# Designing a nanobody against a PqqD family protein

The nanobody covers a largely nonpolar stretch of β-strands, with bordering loops and helices, on a PqqD family protein from Nocardiopsaceae. Nothing here has been assayed: structures and effects on binding are all model predictions.

Target sequence: MRTGTPAADTHFVVTDEGAMLLNLATGKFFGLNPTAAAIWTGLAEGTEPAAIAAGLAPSFNVSEERLFADVRRLVETLRGHGLLTDAGDRT

Starting nanobody: QVQLVESGGGLVQAGGSLRLSCAASGRSISEFPVGWFRQAPGKERDIVAAITKRGVVLYYADSVKGRFTISRDNAKNTVYLQMNSLKPEDTAVYYCNAQLIWINSGTEYDSWGQGTQVTVSS

Backbone model:
Amino acid sequence: MRTGTPAADTHFVVTDEGAMLLNLATGKFFGLNPTAAAIWTGLAEGTEPAAIAAGLAPSFNVSEERLFADVRRLVETLRGHGLLTDAGDRT
Amino acid sequence: QVQLVESGGGLVQAGGSLRLSCAASGRSISEFPVGWFRQAPGKERDIVAAITKRGVVLYYADSVKGRFTISRDNAKNTVYLQMNSLKPEDTAVYYCNAQLIWINSGTEYDSWGQGTQVTVSS
């Protein structure tokens, strides 16, 4: 599982209806549904993917395994849009 | 799907004010976050300000903080950029943009207006 922290050029607002993200480097806006927004919040706080899945699974009535898969997919998608740093980009 | 038309640009002296409007049609502007971008001659298009679907300001560029205010009036299907204390450096074509990429579905919307020229003379 590769993770990262929010890229320096990422601005966001989280609400109970989801999240809006802006990548300043590309000028692109992204919408996250409530589950994705909760995962994003955990990633932004530095929480490990497995801990995110364990903490959120009861809240969304899904298995921990299913949510962990969602976390992994979301991390890859966010990296692909430049919204997370790569693991190891820190100096 | 959404059509955007900017208006309110023009020639103004330094220290003056302009209000840009971005009028939407075809769809409700409330479905989208909106950004104001500008492109000066010889430069790349840069984001100036951004506002969420619900009216929360997401971003102002450092060069415009305290002088520009982005706002939206969803009942009028319009987004505004109030530009005060204008400087010659603000001279650019200003574009509004309604775009959104839904991460989970990959659904993507991206619409730009034609642009409106703002020229600030010293």
């Amino acid at each position: 599982m590769r993770t990262g922290t929010p890229a320096a050029d990422t601005h966001f607002v989280v609400t109970d209806e989801g999240a809006m993200l802006l990548n300043l480097a590309t000028g692109k806006f992204f919408g996250l549904n409530p589950t994705a927004a909760a995962i994003w919040t955990g990633l932004a706080e530095g929480t490990e993917p497995a801990a995110i899945a364990a903490g959120l699974a009861p809240s969304f009535n899904v298995s921990e395994e299913r949510l962990f898969a969602d976390v992994r997919r979301l991390v890859e998608t966010l990296r692909g849009h430049g919204l997370l740093t790569d693991a190891g980009d820190r100096t | 799907q959404v059509q955007l038309v900017e208006s309110g640009g023009g020639l103004v002296q330094a220290g003056g004010s302009l209000r840009l409007s971005c009028a939407a049609s075809g769809r409700s502007i409330s479905e989208f976050p909106v950004g104001w971008f500008r492109q000066a001659p010889g430069k790349e298009r840069d984001i100036v300000a951004a506002i969420t679907k619900r009216g929360v300001v997401l971003y102002y560029a450092d060069s415009v903080k305290g002088r520009f205010t982005i706002s939206r009036d969803n009942a009028k299907n319009t987004v505004y950029l109030q530009m005060n204390s204008l400087k010659p450096e603000d001279t650019a074509v200003y574009y509004c943009n309604a775009q959104l990429i839904w991460i989970n579905s990959g659904t993507e919307y991206d619409s730009w207006g034609q642009g409106t020229q703002v020229t600030v003379s010293s």

Numbering is sequential along each chain, not by an antibody scheme. Residues are the nanobody's unless marked as the target's. Each mutant is made from and compared with the running best, initially the starting design.

## 1. Q99Y

Problem: What does Q99Y do in CDR3?

Solution: The mutant is predicted to bind worse. Glutamine hydrogen-bonds to the backbone of target G27 and F29. Tyrosine still lies against target K28 and bonds to F29 through its own backbone, but loses the G27 bond, a likely cost of removing the amide.

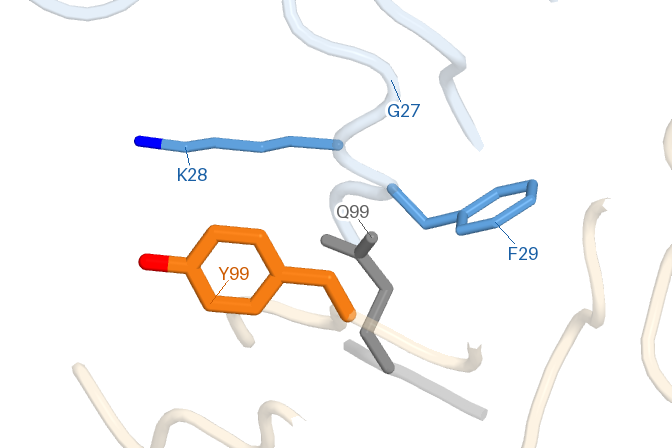
Q99Y beside target G27, K28 and F29, with the old side chain gray, the new one orange and target residues blue. Dashes in these pictures mark polar contacts in a single prediction; some don't hold up in repeat predictions, and the text doesn't count them.

## 2. N97D

Problem: How does N97D, at the base of CDR3, fare?

Solution: Predicted binding is much weaker. Asparagine only grazes target F29, and aspartate makes no lasting contact. So small a change explains little, though a charge beside a nonpolar surface may be costly.

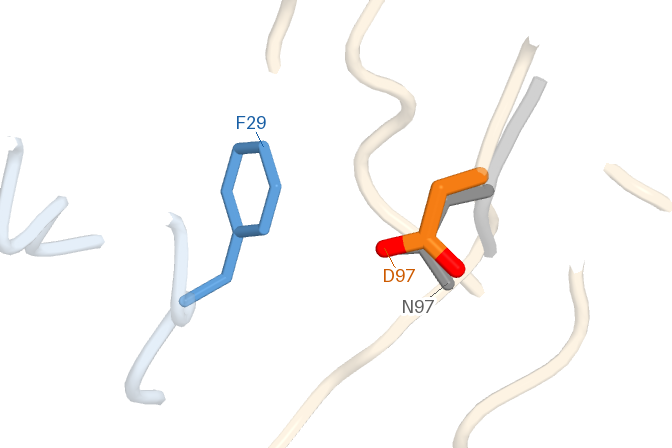
N97D near target F29.

## 3. L100N

Problem: Does the polar substitution L100N suit CDR3?

Solution: It is predicted to bind more weakly. Leucine rests on target M20 and F30, whereas asparagine holds neither, and I101 loses its backbone bond to target F29. D110 gains a salt bridge to target K28, but this spot appears to prefer a nonpolar side chain.

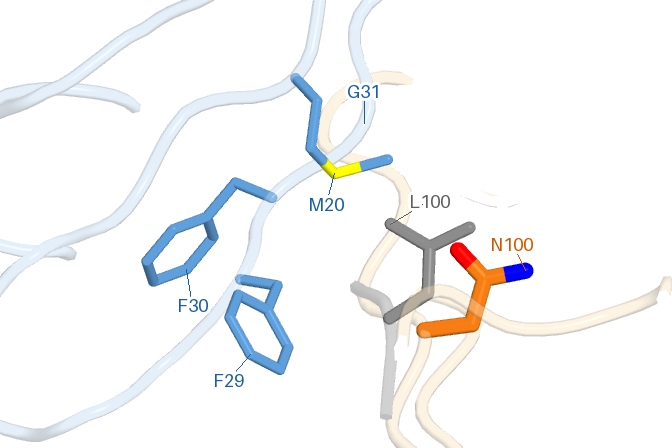
L100N with target M20, F29, F30 and G31.

## 4. I101L

Problem: Does swapping isomers in CDR3, I101L, matter?

Solution: The model predicts worse binding. Leucine keeps the backbone bonds to target F29 and G31 and the packing on F30, and even reaches target H81. Contacts do not explain the loss; β-branched isoleucine may better support an extended backbone.

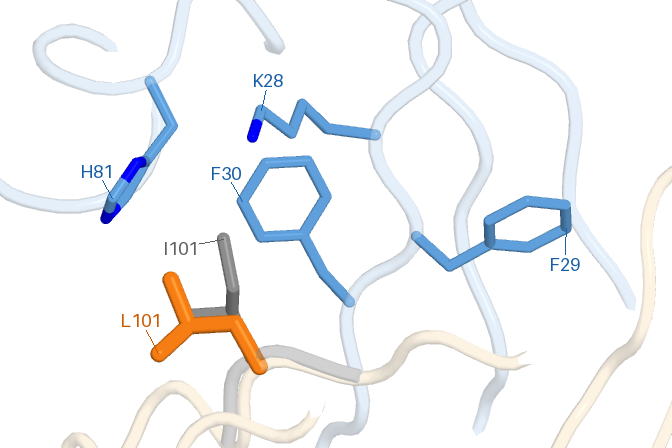
I101L with target K28, F29, F30 and H81.

## 5. T52I, R54I, Y59N and I103R

Problem: What follows from T52I, R54I and Y59N in CDR2, with I103R in CDR3?

Solution: This mutant is predicted to bind far worse and has no reliable pose. The replaced residues include R54, salt-bridged to target E17, and I103, nestled against target F30, L32, T77 and H81. No single substitution can be blamed.

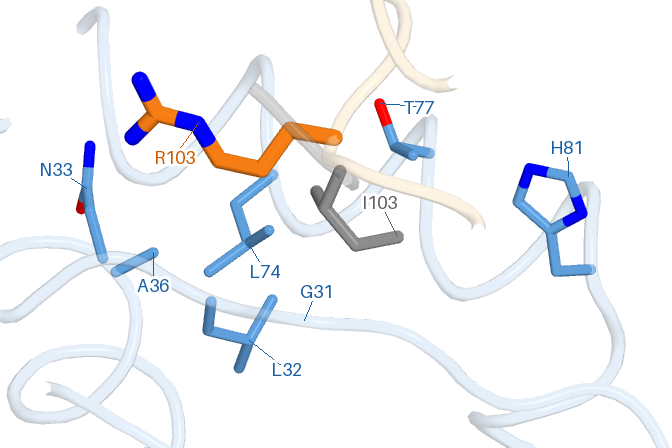
I103R with target L32, T77 and H81.

## 6. L58F

Problem: How does an aromatic ring in CDR2, L58F, perform?

Solution: Weaker binding is predicted. Leucine touches target F12, V13 and F29; phenylalanine trades F12 for M20 and L22. Despite gains elsewhere, T52 and V56 lose their packing, so the ring may displace its neighbours.

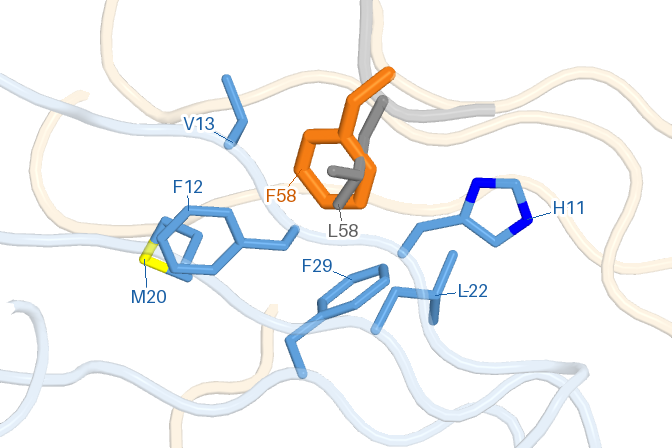
L58F with target F12, V13, M20, L22 and F29.

## 7. V56F, Y59M, I101R and I103T

Problem: What about V56F and Y59M in CDR2, alongside I101R and I103T in CDR3?

Solution: The combination is predicted to bind much more weakly, and its placement is uncertain. Both isoleucines had packed against target F30, which arginine and threonine may suit poorly, but the CDR2 changes could equally contribute.

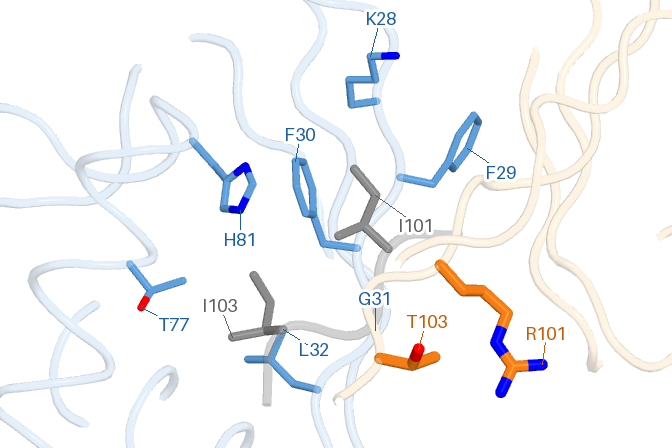
I103T and I101R, laid onto the earlier pose, with target F30, G31 and L32.

## 8. A50Q, Y59E, Q99M and I103Y

Problem: How do A50Q and Y59E in CDR2 combine with Q99M and I103Y in CDR3?

Solution: Predicted binding is far worse, with no trustworthy pose. Glutamine could crowd target F29, glutamate puts charge near target L22 and L24, and methionine lacks the amide of Q99. These effects cannot be separated from that of I103Y.

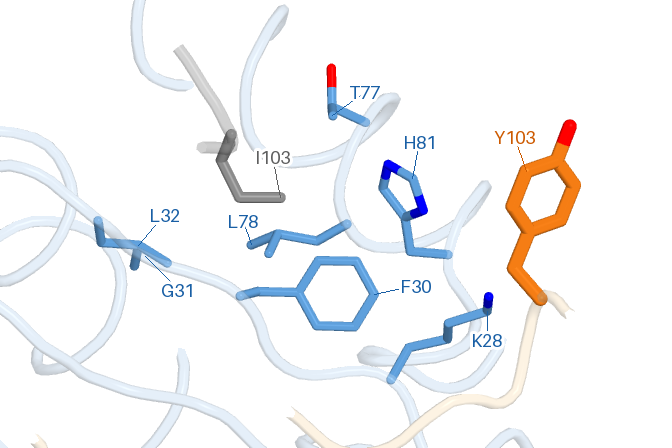
I103Y, laid onto the earlier pose, with target F30, L32, T77 and H81.

## 9. T52I and N104D

Problem: What happens when T52I in CDR2 joins N104D in CDR3?

Solution: The mutant is predicted to bind about as well as the running best, which stays unchanged. Isoleucine keeps target M20 but loses V13, while aspartate preserves the hydrogen bond to target N33.

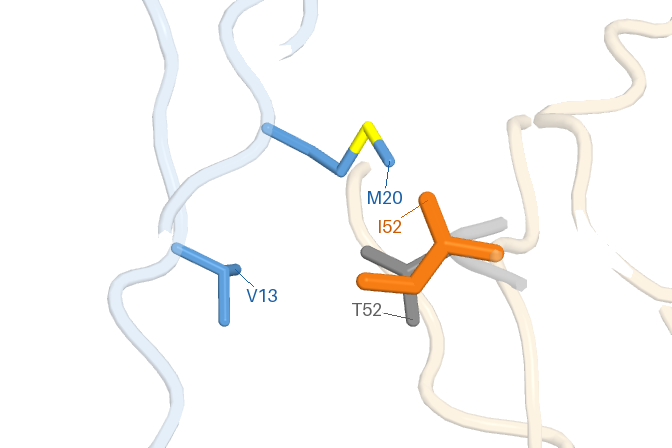
T52I beside target V13 and M20.

## 10. L58Y

Problem: What does L58Y bring to CDR2?

Solution: It is predicted to bind worse. Tyrosine exchanges target F12 for M20 and L22, as phenylalanine did. T52 loses target M20 and R54 its salt bridge to target E17, again suggesting that a ring unsettles the loop.

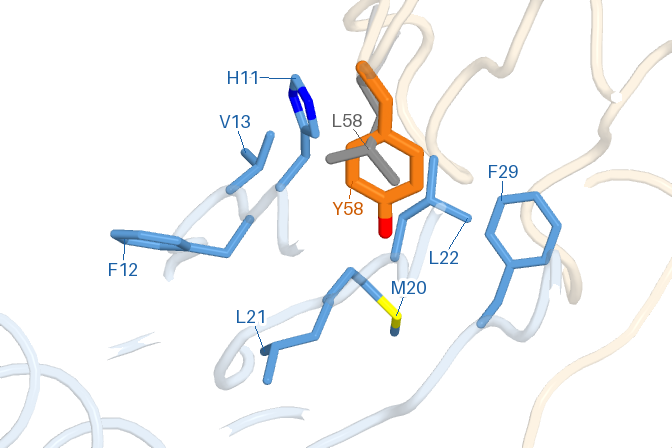
L58Y with target F12, V13, M20, L22 and F29.

## 11. I103L

Problem: Can leucine stand in for isoleucine in CDR3, as I103L?

Solution: The prediction is weaker binding. Both residues touch target F30, L32, T77 and H81 and bond to the backbone of target G31. The contacts leave this unexplained, though exact shape may matter.

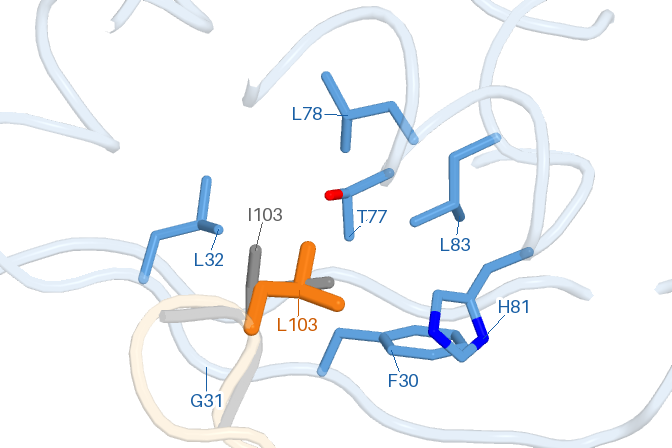
I103L with target F30, L32, T77 and H81.

## 12. T52N

Problem: What is the effect of T52N in CDR2?

Solution: The mutant is predicted to bind more tightly and becomes the running best. Threonine packed on target V13 and M20; asparagine merely brushes target T15, D16 and M20. The benefit may be indirect: although some packing is lost elsewhere, L58 gains a backbone hydrogen bond to target H11 and contact with M20, and I103 reaches target L74.

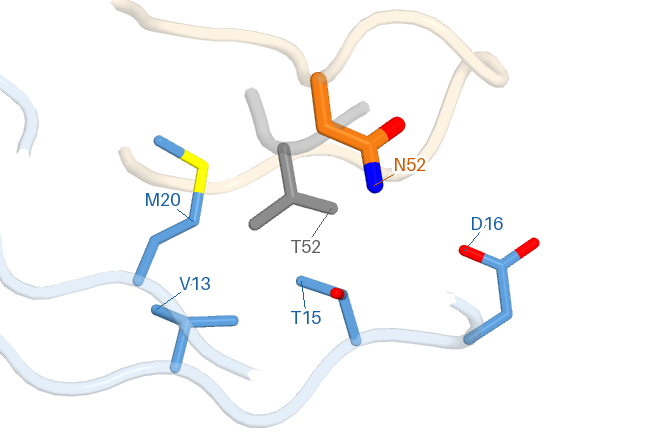
T52N with target V13, T15, D16 and M20.

## 13. L58M

Problem: How does a flexible chain in CDR2, L58M, behave?

Solution: Much weaker binding is predicted, and the model cannot place the nanobody reliably. Leucine sat against target V13 and M20. Methionine is also nonpolar, so leucine's particular shape seems important.

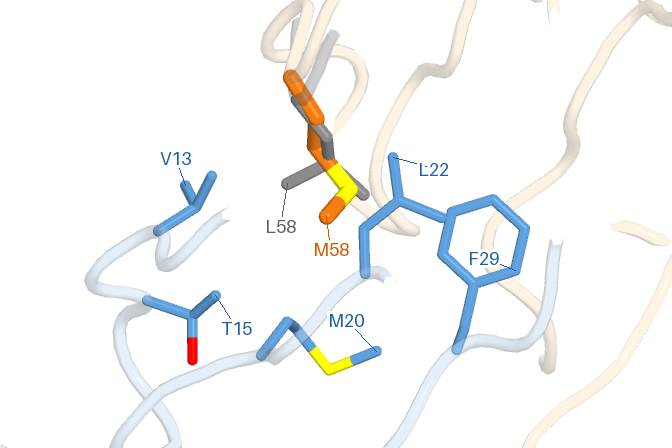
L58M with target V13, M20, L22 and F29.

## 14. Y59H

Problem: What comes of exchanging rings in CDR2, Y59H?

Solution: The mutant is predicted to bind far worse, without a dependable pose. Tyrosine spans target H11, L22 and L24, a patch that smaller, more polar histidine probably covers poorly.

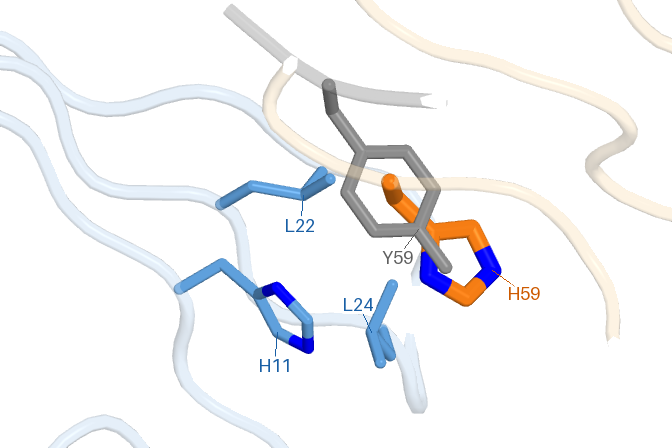
Y59H with target H11, L22 and L24.

## 15. A50P

Problem: How does A50P affect the start of CDR2?

Solution: It is predicted to bind much more weakly. Proline keeps alanine's contact with target F29 and adds L22, yet I101 loses target K28 and I103 loses target L78. Rigid and lacking a backbone NH, proline may distort the nanobody's strand.

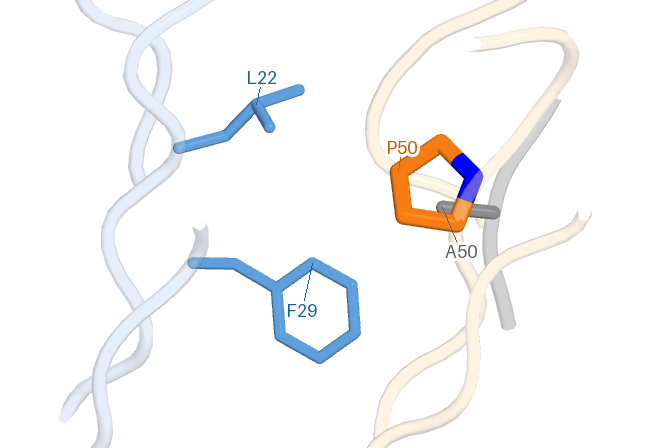
A50P beside target L22 and F29.

## 16. V34P, A50P, L58I and I101V

Problem: What do V34P, A50P, L58I and I101V do across all three CDRs?

Solution: Far worse binding is predicted, and the pose is unresolved. V34 only skimmed target F29, while L58 and I101 supplied packing and backbone bonds. A50P was damaging alone, so the others cannot be judged individually.

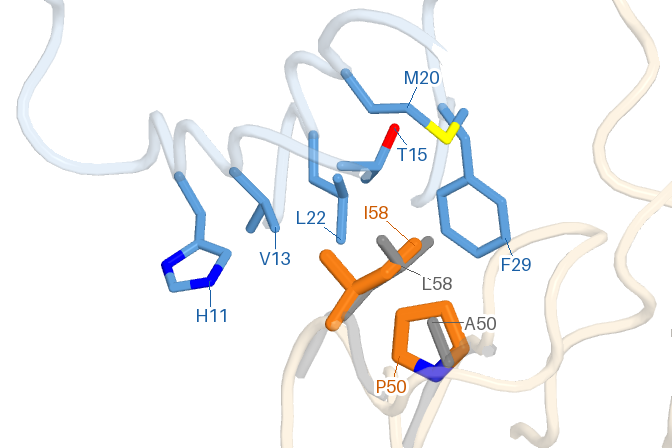
L58I and A50P, laid onto the earlier pose, with target V13, M20, L22 and F29.

## 17. R54N and L100I

Problem: How does R54N in CDR2 pair with L100I in CDR3?

Solution: The pair is predicted to bind better and is carried forward. Arginine lay against target D16 and E17; asparagine just grazes D16. L100 had no stable contact in the running best, whereas isoleucine packs on target M20, and I101 regains its backbone bond to target F29. Firmer strand pairing is plausible, but neither substitution is tested alone.

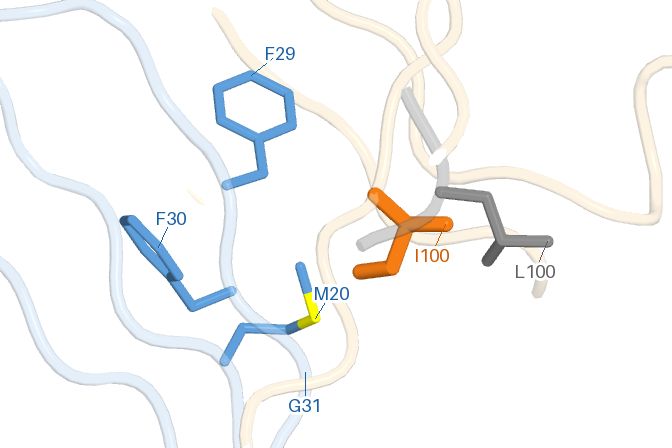
L100I with target M20, F29, F30 and G31.

## 18. S28T, V56R, T107S and Y109F

Problem: What results from S28T in CDR1, V56R in CDR2, and T107S and Y109F in CDR3?

Solution: Tighter binding is predicted, making this the running best. None of the old residues had a steady target contact. Only the long arginine gains one, hydrogen-bonding to the backbone of target V14. That could explain the gain, though the other substitutions may contribute.

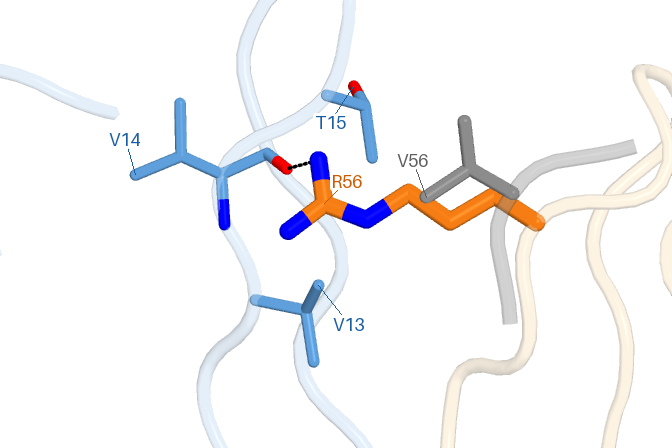
V56R with target V13, V14 and T15.

## 19. I103V

Problem: What does removing one carbon in CDR3, I103V, do?

Solution: The mutant is predicted to bind far worse, with no convincing pose. Isoleucine contacts target F30, L32, L74 and T77. Valine keeps the β-branch but may be too short to fill this pocket.

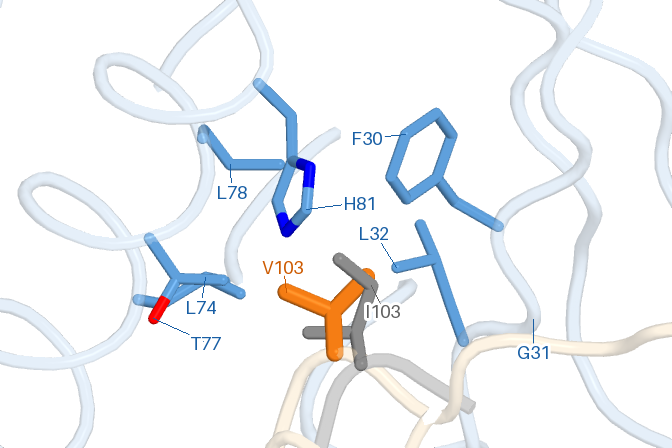
I103V with target F30, L32, L74 and T77.

## What this target wants

The overall best is mutant 18, carrying S28T, T52N, R54N, V56R, L100I, T107S and Y109F. It has a confidently modelled interface and is predicted to bind far better than the start.

Final nanobody: QVQLVESGGGLVQAGGSLRLSCAASGRTISEFPVGWFRQAPGKERDIVAAINKNGRVLYYADSVKGRFTISRDNAKNTVYLQMNSLKPEDTAVYYCNAQIIWINSGSEFDSWGQGTQVTVSS

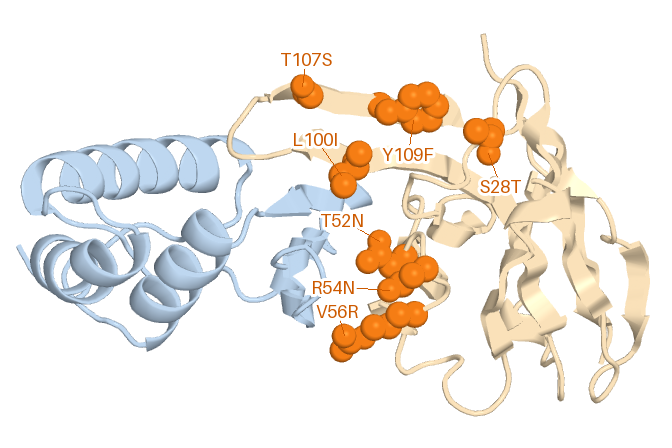
The final complex, with the target pale blue, the nanobody pale orange and side chains that differ from the start as orange spheres.

The predictions favor a CDR3 that pairs its backbone with target F29 and G31. That means glutamine at 99 for hydrogen bonds, a nonpolar residue at 100 against target M20, and isoleucine at both 101 and 103, on target F30 and the neighbouring pocket. In CDR2, they favor small A50 against target F29, L58 on target V13 and M20, and Y59 across target H11, L22 and L24.

Polar residues suit the rim. N52 is favored, and in the final model K53, N54 and R56 engage target E17, D16 and V14, while N104 and D110 engage target N33 and K28.

The predictions argue against proline at 50, rings or methionine at 58, histidine at 59, aspartate at 97, tyrosine at 99 and asparagine at 100. Even leucine at 101 or 103, or valine at 103, weakens predicted binding, so the core appears to need a precise shape as well as nonpolar chemistry.